The target is the chemotaxis protein CheX from Rhodobacterales.

Target sequence: MNNHFDLPERLNHQGARHLYAALLGMPPGDTTLNAGGVTFVGGLALQVLLSAAAQWRSRGFRFDCLTMSPAFTDDIARMGVDPKELREIGSHAADYSCH

Starting nanobody, numbered sequentially along the chain: QVQLVESGGGLVQAGDSLRLSCAASGRTSRSDVSGWFRQALGKEREFVAVIFVETGLTYYTDSVKGRFTISRDNAKNTVYLQMNSLKPEDTAVYYCARTPPSGGYSPSSTSGWPYWGQGTQVTVSS

In silico complex, binder last:
Amino acid sequence: MNNHFDLPERLNHQGARHLYAALLGMPPGDTTLNAGGVTFVGGLALQVLLSAAAQWRSRGFRFDCLTMSPAFTDDIARMGVDPKELREIGSHAADYSCH
Amino acid sequence: QVQLVESGGGLVQAGDSLRLSCAASGRTSRSDVSGWFRQALGKEREFVAVIFVETGLTYYTDSVKGRFTISRDNAKNTVYLQMNSLKPEDTAVYYCARTPPSGGYSPSSTSGWPYWGQGTQVTVSS
């Protein structure tokens, strides 16, 4: 099973709650997220993303935030998070082998 | 109580586009989740796409990603499914569904969705 999400423009408190509900309700499987339209990331949303990434990977599934807007990258960096924590390392996909 | 009415189905050729609409009426909320499911002849109803109405968060099944887009117009209380690059295997009755997000949401199962439309037929010929 391969799950694909388009993240909302604002990952504020409500966006974080909706993301959490969606992740809980989906079947187990590899998951990719499109953050290309995100203009704001709040602390709760980042916590949800990091927790989900860790939990998916511990179960043997990929968790990969493939497209990160500049705002997404800037906001998570301000909170001390390297974008690589939300990307898959060692993937056979082109994302990791950017050369 | 919520009523859902689908429209926009029809007979098209492979490669064509169609846009389905789902007009909702009754006691709806911005906190609702809306989705599209489809059922091909002789098969079980399967998940296609979902949108969280307030935030616009969307989720798609693999077979339609990149070709189908779910969207909403909250002013009209309407959810859309734009279907591009249609294939014969997309032939099905398409149903819209709606549920509050608390406690019962499940995009992979019909049991979490209390409100359904009557369906609209989409037929894609080769």

Every structure and outcome here reflects a model's prediction of the interface, and none comes from an experiment.

Round 1 swapped T58→R in the nanobody's CDR2, and predicted binding was much stronger. The starting design had no reliable placement on CheX, whereas R58 lay against D6 on a target strand, their backbones hydrogen bonded. Arginine beside aspartate suggests charge attraction, but no salt bridge appeared, and a backbone bond doesn't require arginine, so the contacts don't fully explain the gain. This variant became the current lead.

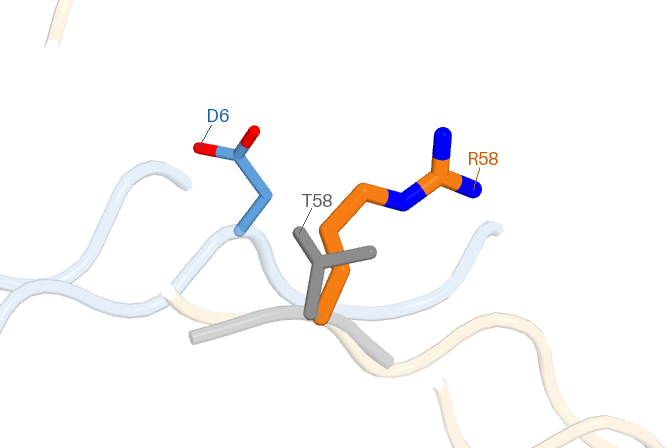
T58→R beside target D6, with the old side chain in gray, the new one in orange and the target in blue. In every panel, a dashed line is a polar contact in that particular model; a bond that most other predictions lack is treated as absent in the text.

Round 2 combined L57→N and Y59→F in CDR2, which was predicted to be very harmful. L57 had nestled among the target's L7, P8, H18 and L19, where a loop meets a helix, and Y59 had covered target F5, A22 and M26. The variant could not be placed with confidence. Putting a polar amide in leucine's largely greasy niche is a plausible cause, though the lost tyrosine hydroxyl may also have mattered.

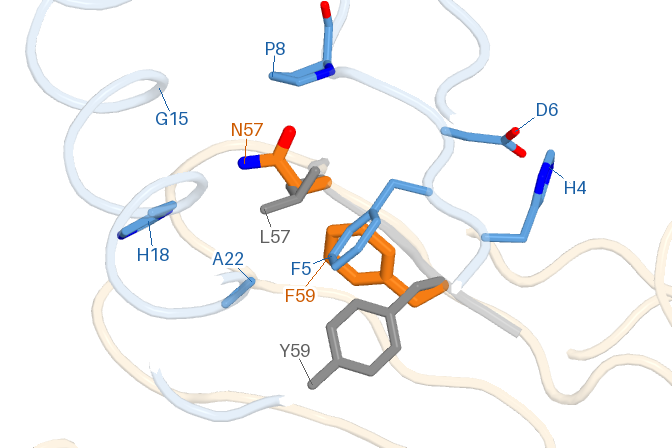
L57→N and Y59→F overlaid on the earlier pose, near target F5, P8, H18 and A22.

In round 3, the single CDR2 swap F52→M made predicted binding much weaker. The phenylalanine had rested on H18 and A22 of the target helix, and with methionine no convincing pose remained. Both side chains are hydrophobic, so the flat, rigid ring was probably what suited this surface.

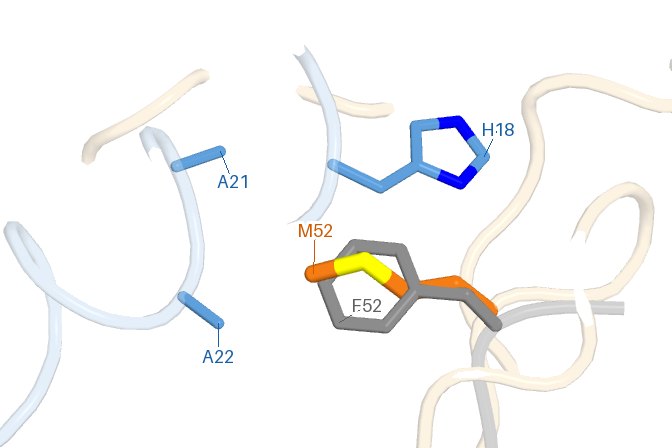
F52→M with target H18, A21 and A22.

Round 4 paired T55→V in CDR2 with P107→F in CDR3, and was predicted to be highly damaging. T55 had sat against target Q14, G15 and H18, hydrogen bonding to the histidine, while P107 only grazed target G25 and M26. The pose became uncertain. Valine lacks threonine's hydroxyl, and phenylalanine adds bulk while freeing the loop's backbone, so either could have been responsible.

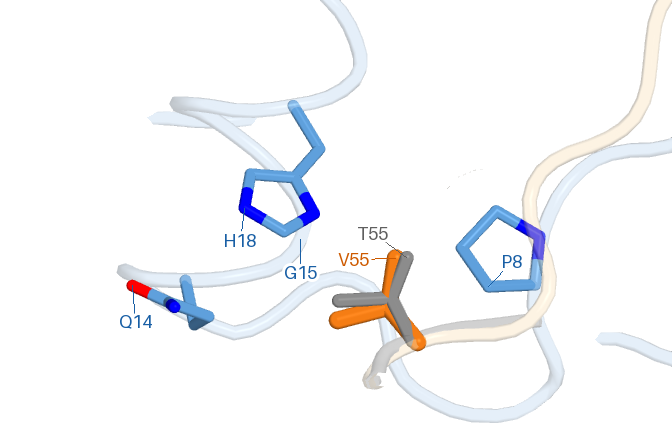
T55→V with target P8, Q14, G15 and H18.

For round 5, Y59→L in CDR2 came with P101→L in CDR3, and predicted binding was much stronger. L59 kept the contact with target F5 but gave up tyrosine's reach to A22 and M26. P101 had made no consistent contact, whereas L101 brushed target R17, H18 and A21, and the binder's Y105 settled against target G25. CDR3 may have fitted the helix better, but neither swap can be credited separately. Both were carried into the current lead.

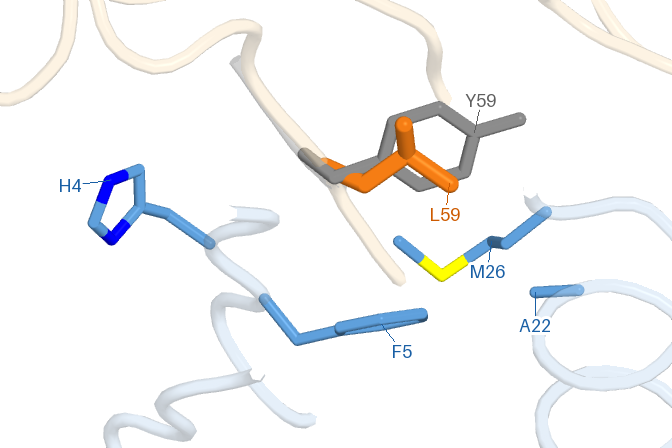
Y59→L with target H4, F5, A22 and M26.

Round 6 brought F52→Q together with S106→N in CDR3, a pairing predicted to be very harmful. Q52 hydrogen bonded to the backbone of target H18 but lost the ring's contact with A22, and N106 stayed peripheral. The binder's L57, L59 and D62 gained contacts toward the target's N-terminus, while T55 lost its bond to H18, L57 left that histidine and Y105 left G25. The new contacts apparently couldn't compensate for a looser hold on the helix.

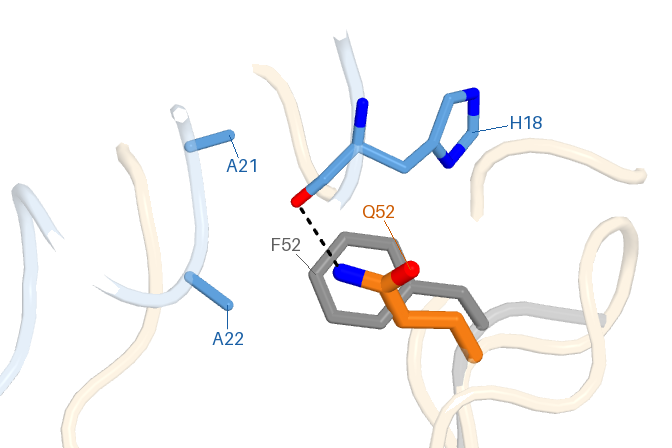
F52→Q with target H18, A21 and A22.

With F52→Y and L57→F in round 7, predicted binding was far weaker than for the current lead. The model no longer settled on a pose. Both original residues had leaned on target H18, so enlarging them together may have crowded that spot.

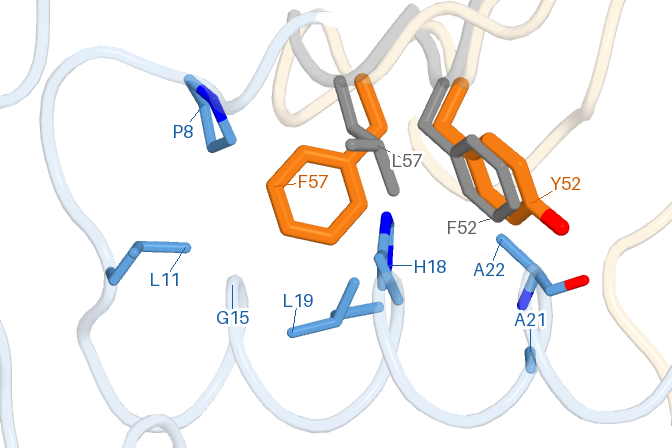
L57→F and F52→Y with target P8, G15, H18, L19 and A22.

Round 8 tried R58→Y with S106→H and was predicted to be severely damaging. R58 had run alongside target D6, and S106 had only skimmed target G25. With no dependable pose for the variant, the contacts can't say which swap was at fault.

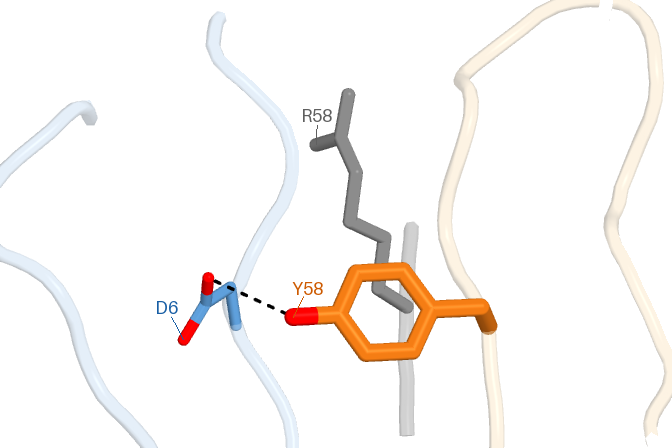
R58→Y beside target D6.

Round 9 changed only L59→W, and predicted binding was weaker. Leucine had touched target F5, while tryptophan spread across N3, H4, F5, M26 and P27, and the binder's Y105 gained target A21. A wider footprint was therefore no guarantee of improvement. The large indole may have fitted awkwardly, though the contacts don't show why.

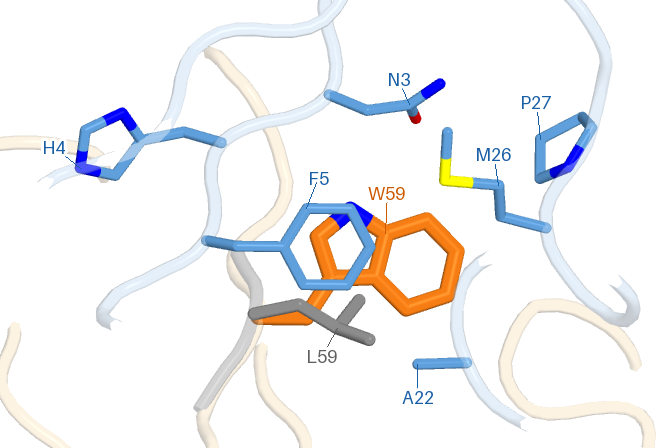
L59→W with target N3, H4, F5, M26 and P27.

In round 10, G56→E in CDR2 plus S106→R was predicted to be harmless, with no real gain. Position 56 went from glancing contact with target D6 and P8 to D6 alone, position 106 still just grazed G25, and the binder's Y105 shifted from G25 to A21. Both new charges probably stayed in solvent. The current lead was kept.

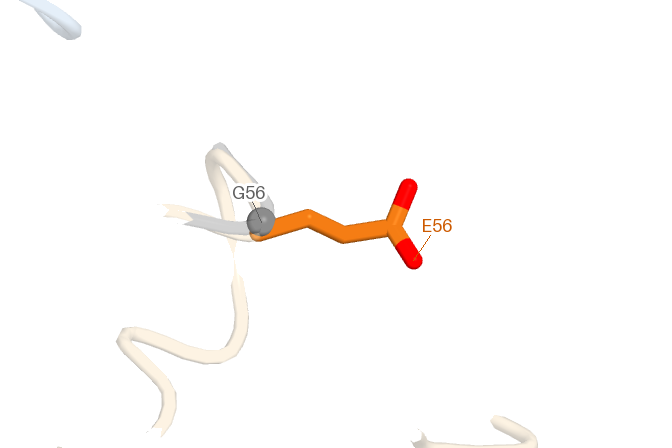
G56→E, with no target residue near enough to be drawn.

Round 11 made L57→T along with S108→K in CDR3, and predicted binding was much weaker. S108 had lain against target P27, and the variant had no trustworthy pose. Threonine is probably too short and polar to fill leucine's niche around target L7 and L19, although the long, charged lysine could also have interfered.

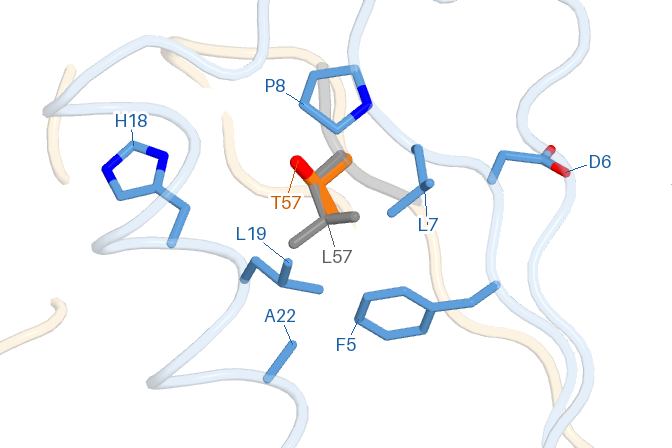
L57→T with target L7, P8, H18 and L19.

Round 12 joined S31→D in CDR1 with S106→Y, and was predicted to be advantageous. S31 had no lasting contact, but D31 formed a salt bridge with target R17 and hydrogen bonds to Q14 and H18, a natural match for a carboxylate. Y106 moved from serine's marginal contact with G25 to lie over target A21 and A22, while the binder's Y105 lost A22. Small alanines leave room for a ring to lie close against a helix. Either swap could have supplied the gain, and both entered the current lead.

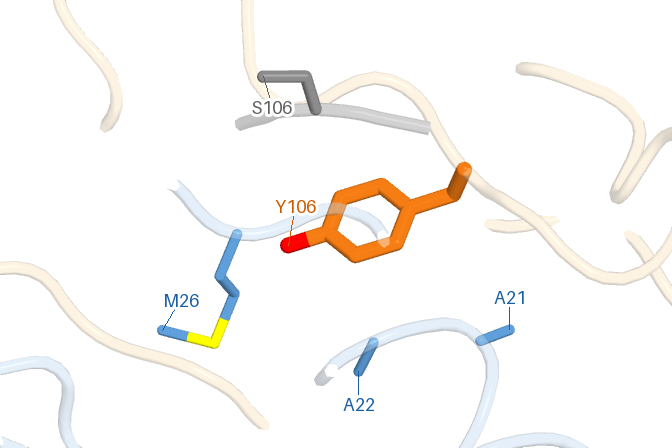
S106→Y with target A21, A22 and M26, the old binder overlaid on the new pose.

Round 13, L57→W with G104→L in CDR3, was predicted to be very harmful. No reliable pose survived. Tryptophan may have overfilled the leucine's niche, while replacing G104, which had only brushed target A21, could have restricted the shape of CDR3.

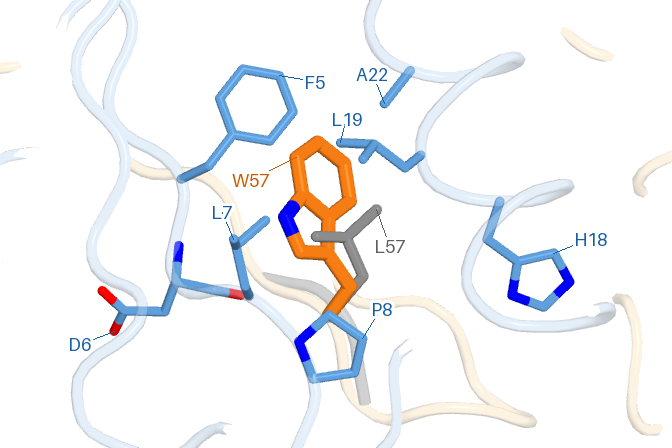
L57→W overlaid on the earlier pose, near target L7, P8, H18 and L19.

In round 14, R58→Y came with Y106→L, and predicted binding was far weaker. Y58 touched target F5 and D6 and hydrogen bonded to D6, but arginine's backbone pairing was gone. L106 left target A21 and A22 for faint contact with L24 and G25. Although the binder's F52 picked up A21, its E54 lost a hydrogen bond to Q14, Y60 lost its backbone bond to H4, and D62 came off N2. The hold on both strand and helix seems to have loosened.

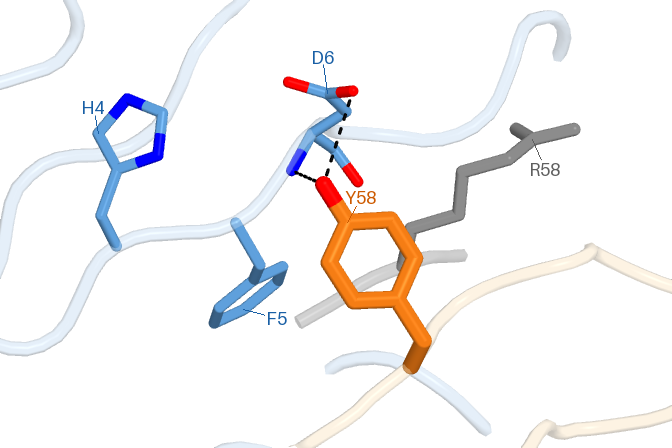
R58→Y with target H4, F5 and D6.

Round 15 tested L57→M alone, which was predicted to be harmful. Methionine touched the same target residues, L7, P8, H18 and L19. In CDR3, Y105 took over target A22 from Y106, and P107 gained G25. With the local contacts unchanged, the likeliest reading is that leucine's branched shape filled the niche better than a flexible chain did.

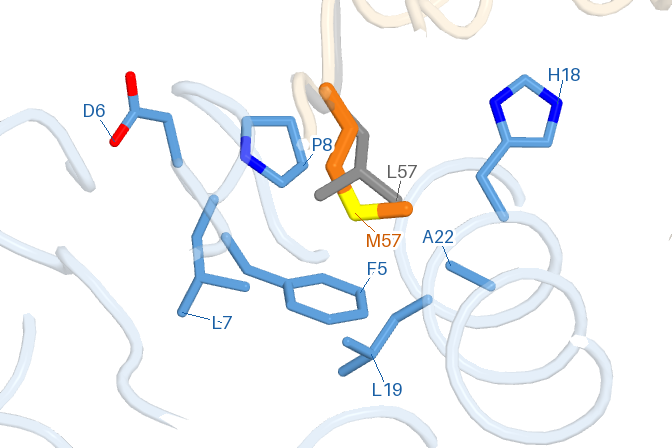
L57→M with target L7, P8, H18 and L19.

Round 16 combined R58→G with Y105→F in CDR3 and was predicted to be tolerated, leaving the current lead in place. Glycine kept the backbone bond to target D6, suggesting that the main chain mattered more here than arginine's charge. F105 lay on target A22 rather than L24, and Y106 lost A22. New contacts from the binder's Y60 to D6, including a hydrogen bond, and from T55 to P8 may have offset the missing side chain.

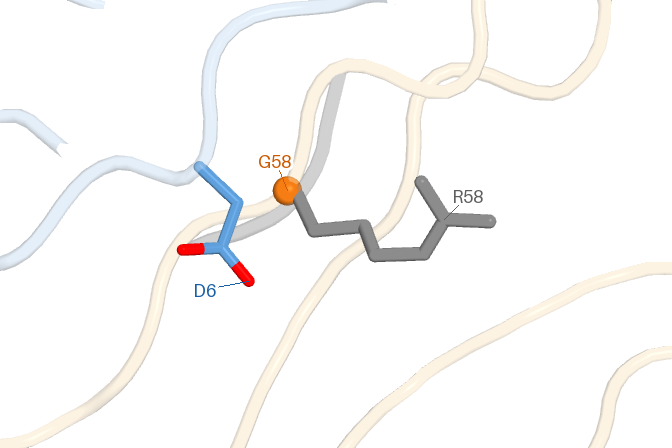
R58→G beside target D6.

For round 17, F52→M returned with Y105→L, and predicted binding was much weaker. M52 still reached target H18 and A22. L105 traded target L24 for A22, which Y106 lost, and T55 gained P8. Similar shifts had been tolerated in round 16, so, together with round 3, this points to the missing ring at 52, without clearing L105.

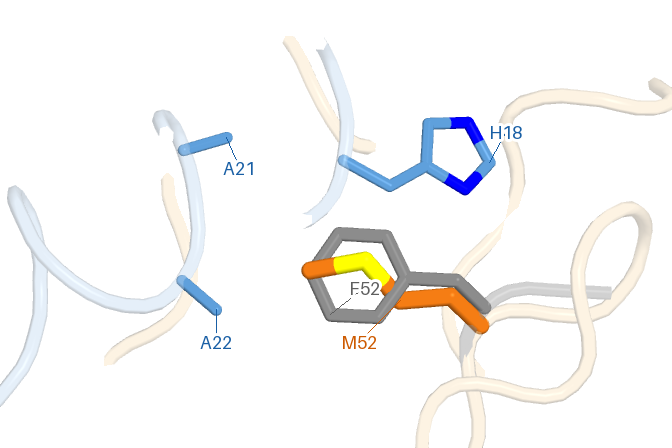
F52→M with target H18, A21 and A22.

Round 18 introduced D31→Y and R58→F, a combination predicted to be highly damaging. The model could not place this variant reliably. Tyrosine cannot reproduce aspartate's salt bridge to target R17, and an aromatic at 58, beside target D6, had again accompanied a large drop, though never as the sole swap.

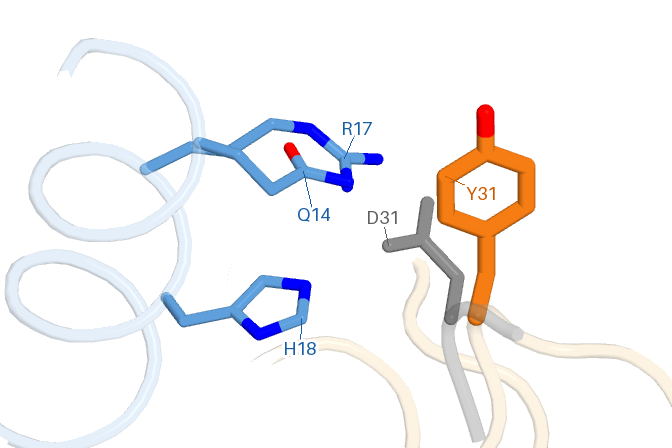
D31→Y with target Q14, R17 and H18.

Round 19 made E54→G and T55→V in CDR2, and predicted binding was weaker. G54 lost glutamate's hydrogen bond to target Q14. V55 still sat against Q14, G15 and H18 but could not hydrogen bond to the histidine. In CDR3, L101 gained H18 and Y106 lost A22. Since valine preserved threonine's packing, the lost polar bonds are the likely cost.

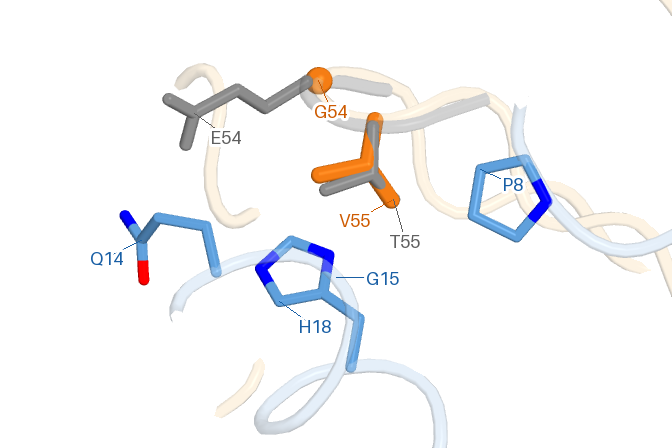
T55→V and E54→G with target P8, Q14, G15 and H18.

The best design overall was the one from round 12, carrying S31→D, T58→R, Y59→L, P101→L and S106→Y. Its interface was confidently modelled, and its predicted binding was much stronger than the starting nanobody's.

Final sequence: QVQLVESGGGLVQAGDSLRLSCAASGRTSRDDVSGWFRQALGKEREFVAVIFVETGLRLYTDSVKGRFTISRDNAKNTVYLQMNSLKPEDTAVYYCARTPLSGGYYPSSTSGWPYWGQGTQVTVSS

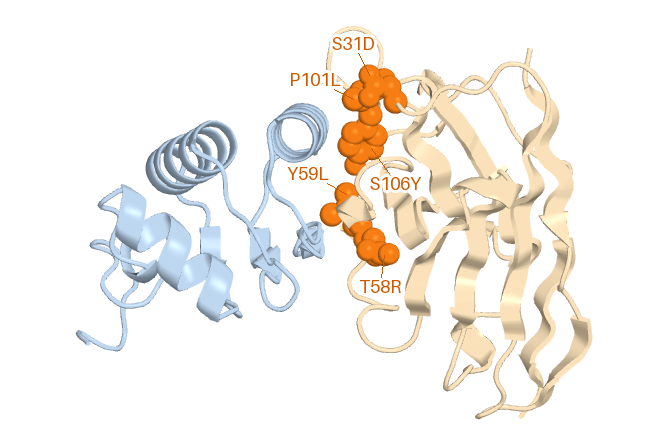
The final complex, with the target in pale blue, the binder in pale orange and the side chains that differ from the start as orange spheres.

On this target, the predictions favor a binder that holds both the Q14–G25 helix and the N-terminal strand, mainly through CDR2. The clearest preferences were phenylalanine at binder position 52, against target H18 and A22, and leucine at 57, among L7, P8, H18 and L19. Even methionine was predicted to be harmful at each. Along the strand, they favor backbone pairing from binder 58 to D6 and from Y60 to H4, with leucine rather than tryptophan at 59 over F5.

Evidence from paired swaps also favors polar partners for target Q14, R17 and H18, supplied by the binder's D31, E54 and T55. Farther along the helix, the modelled interface had CDR3's L101, Y105 and Y106 covering target A21, A22 and L24, with S108 bonding to the G25 backbone. The predictions argue against polar or oversized residues at 57, replacing the phenylalanine at 52, aromatics at 58, and giving up the hydrogen bonds around Q14 and H18.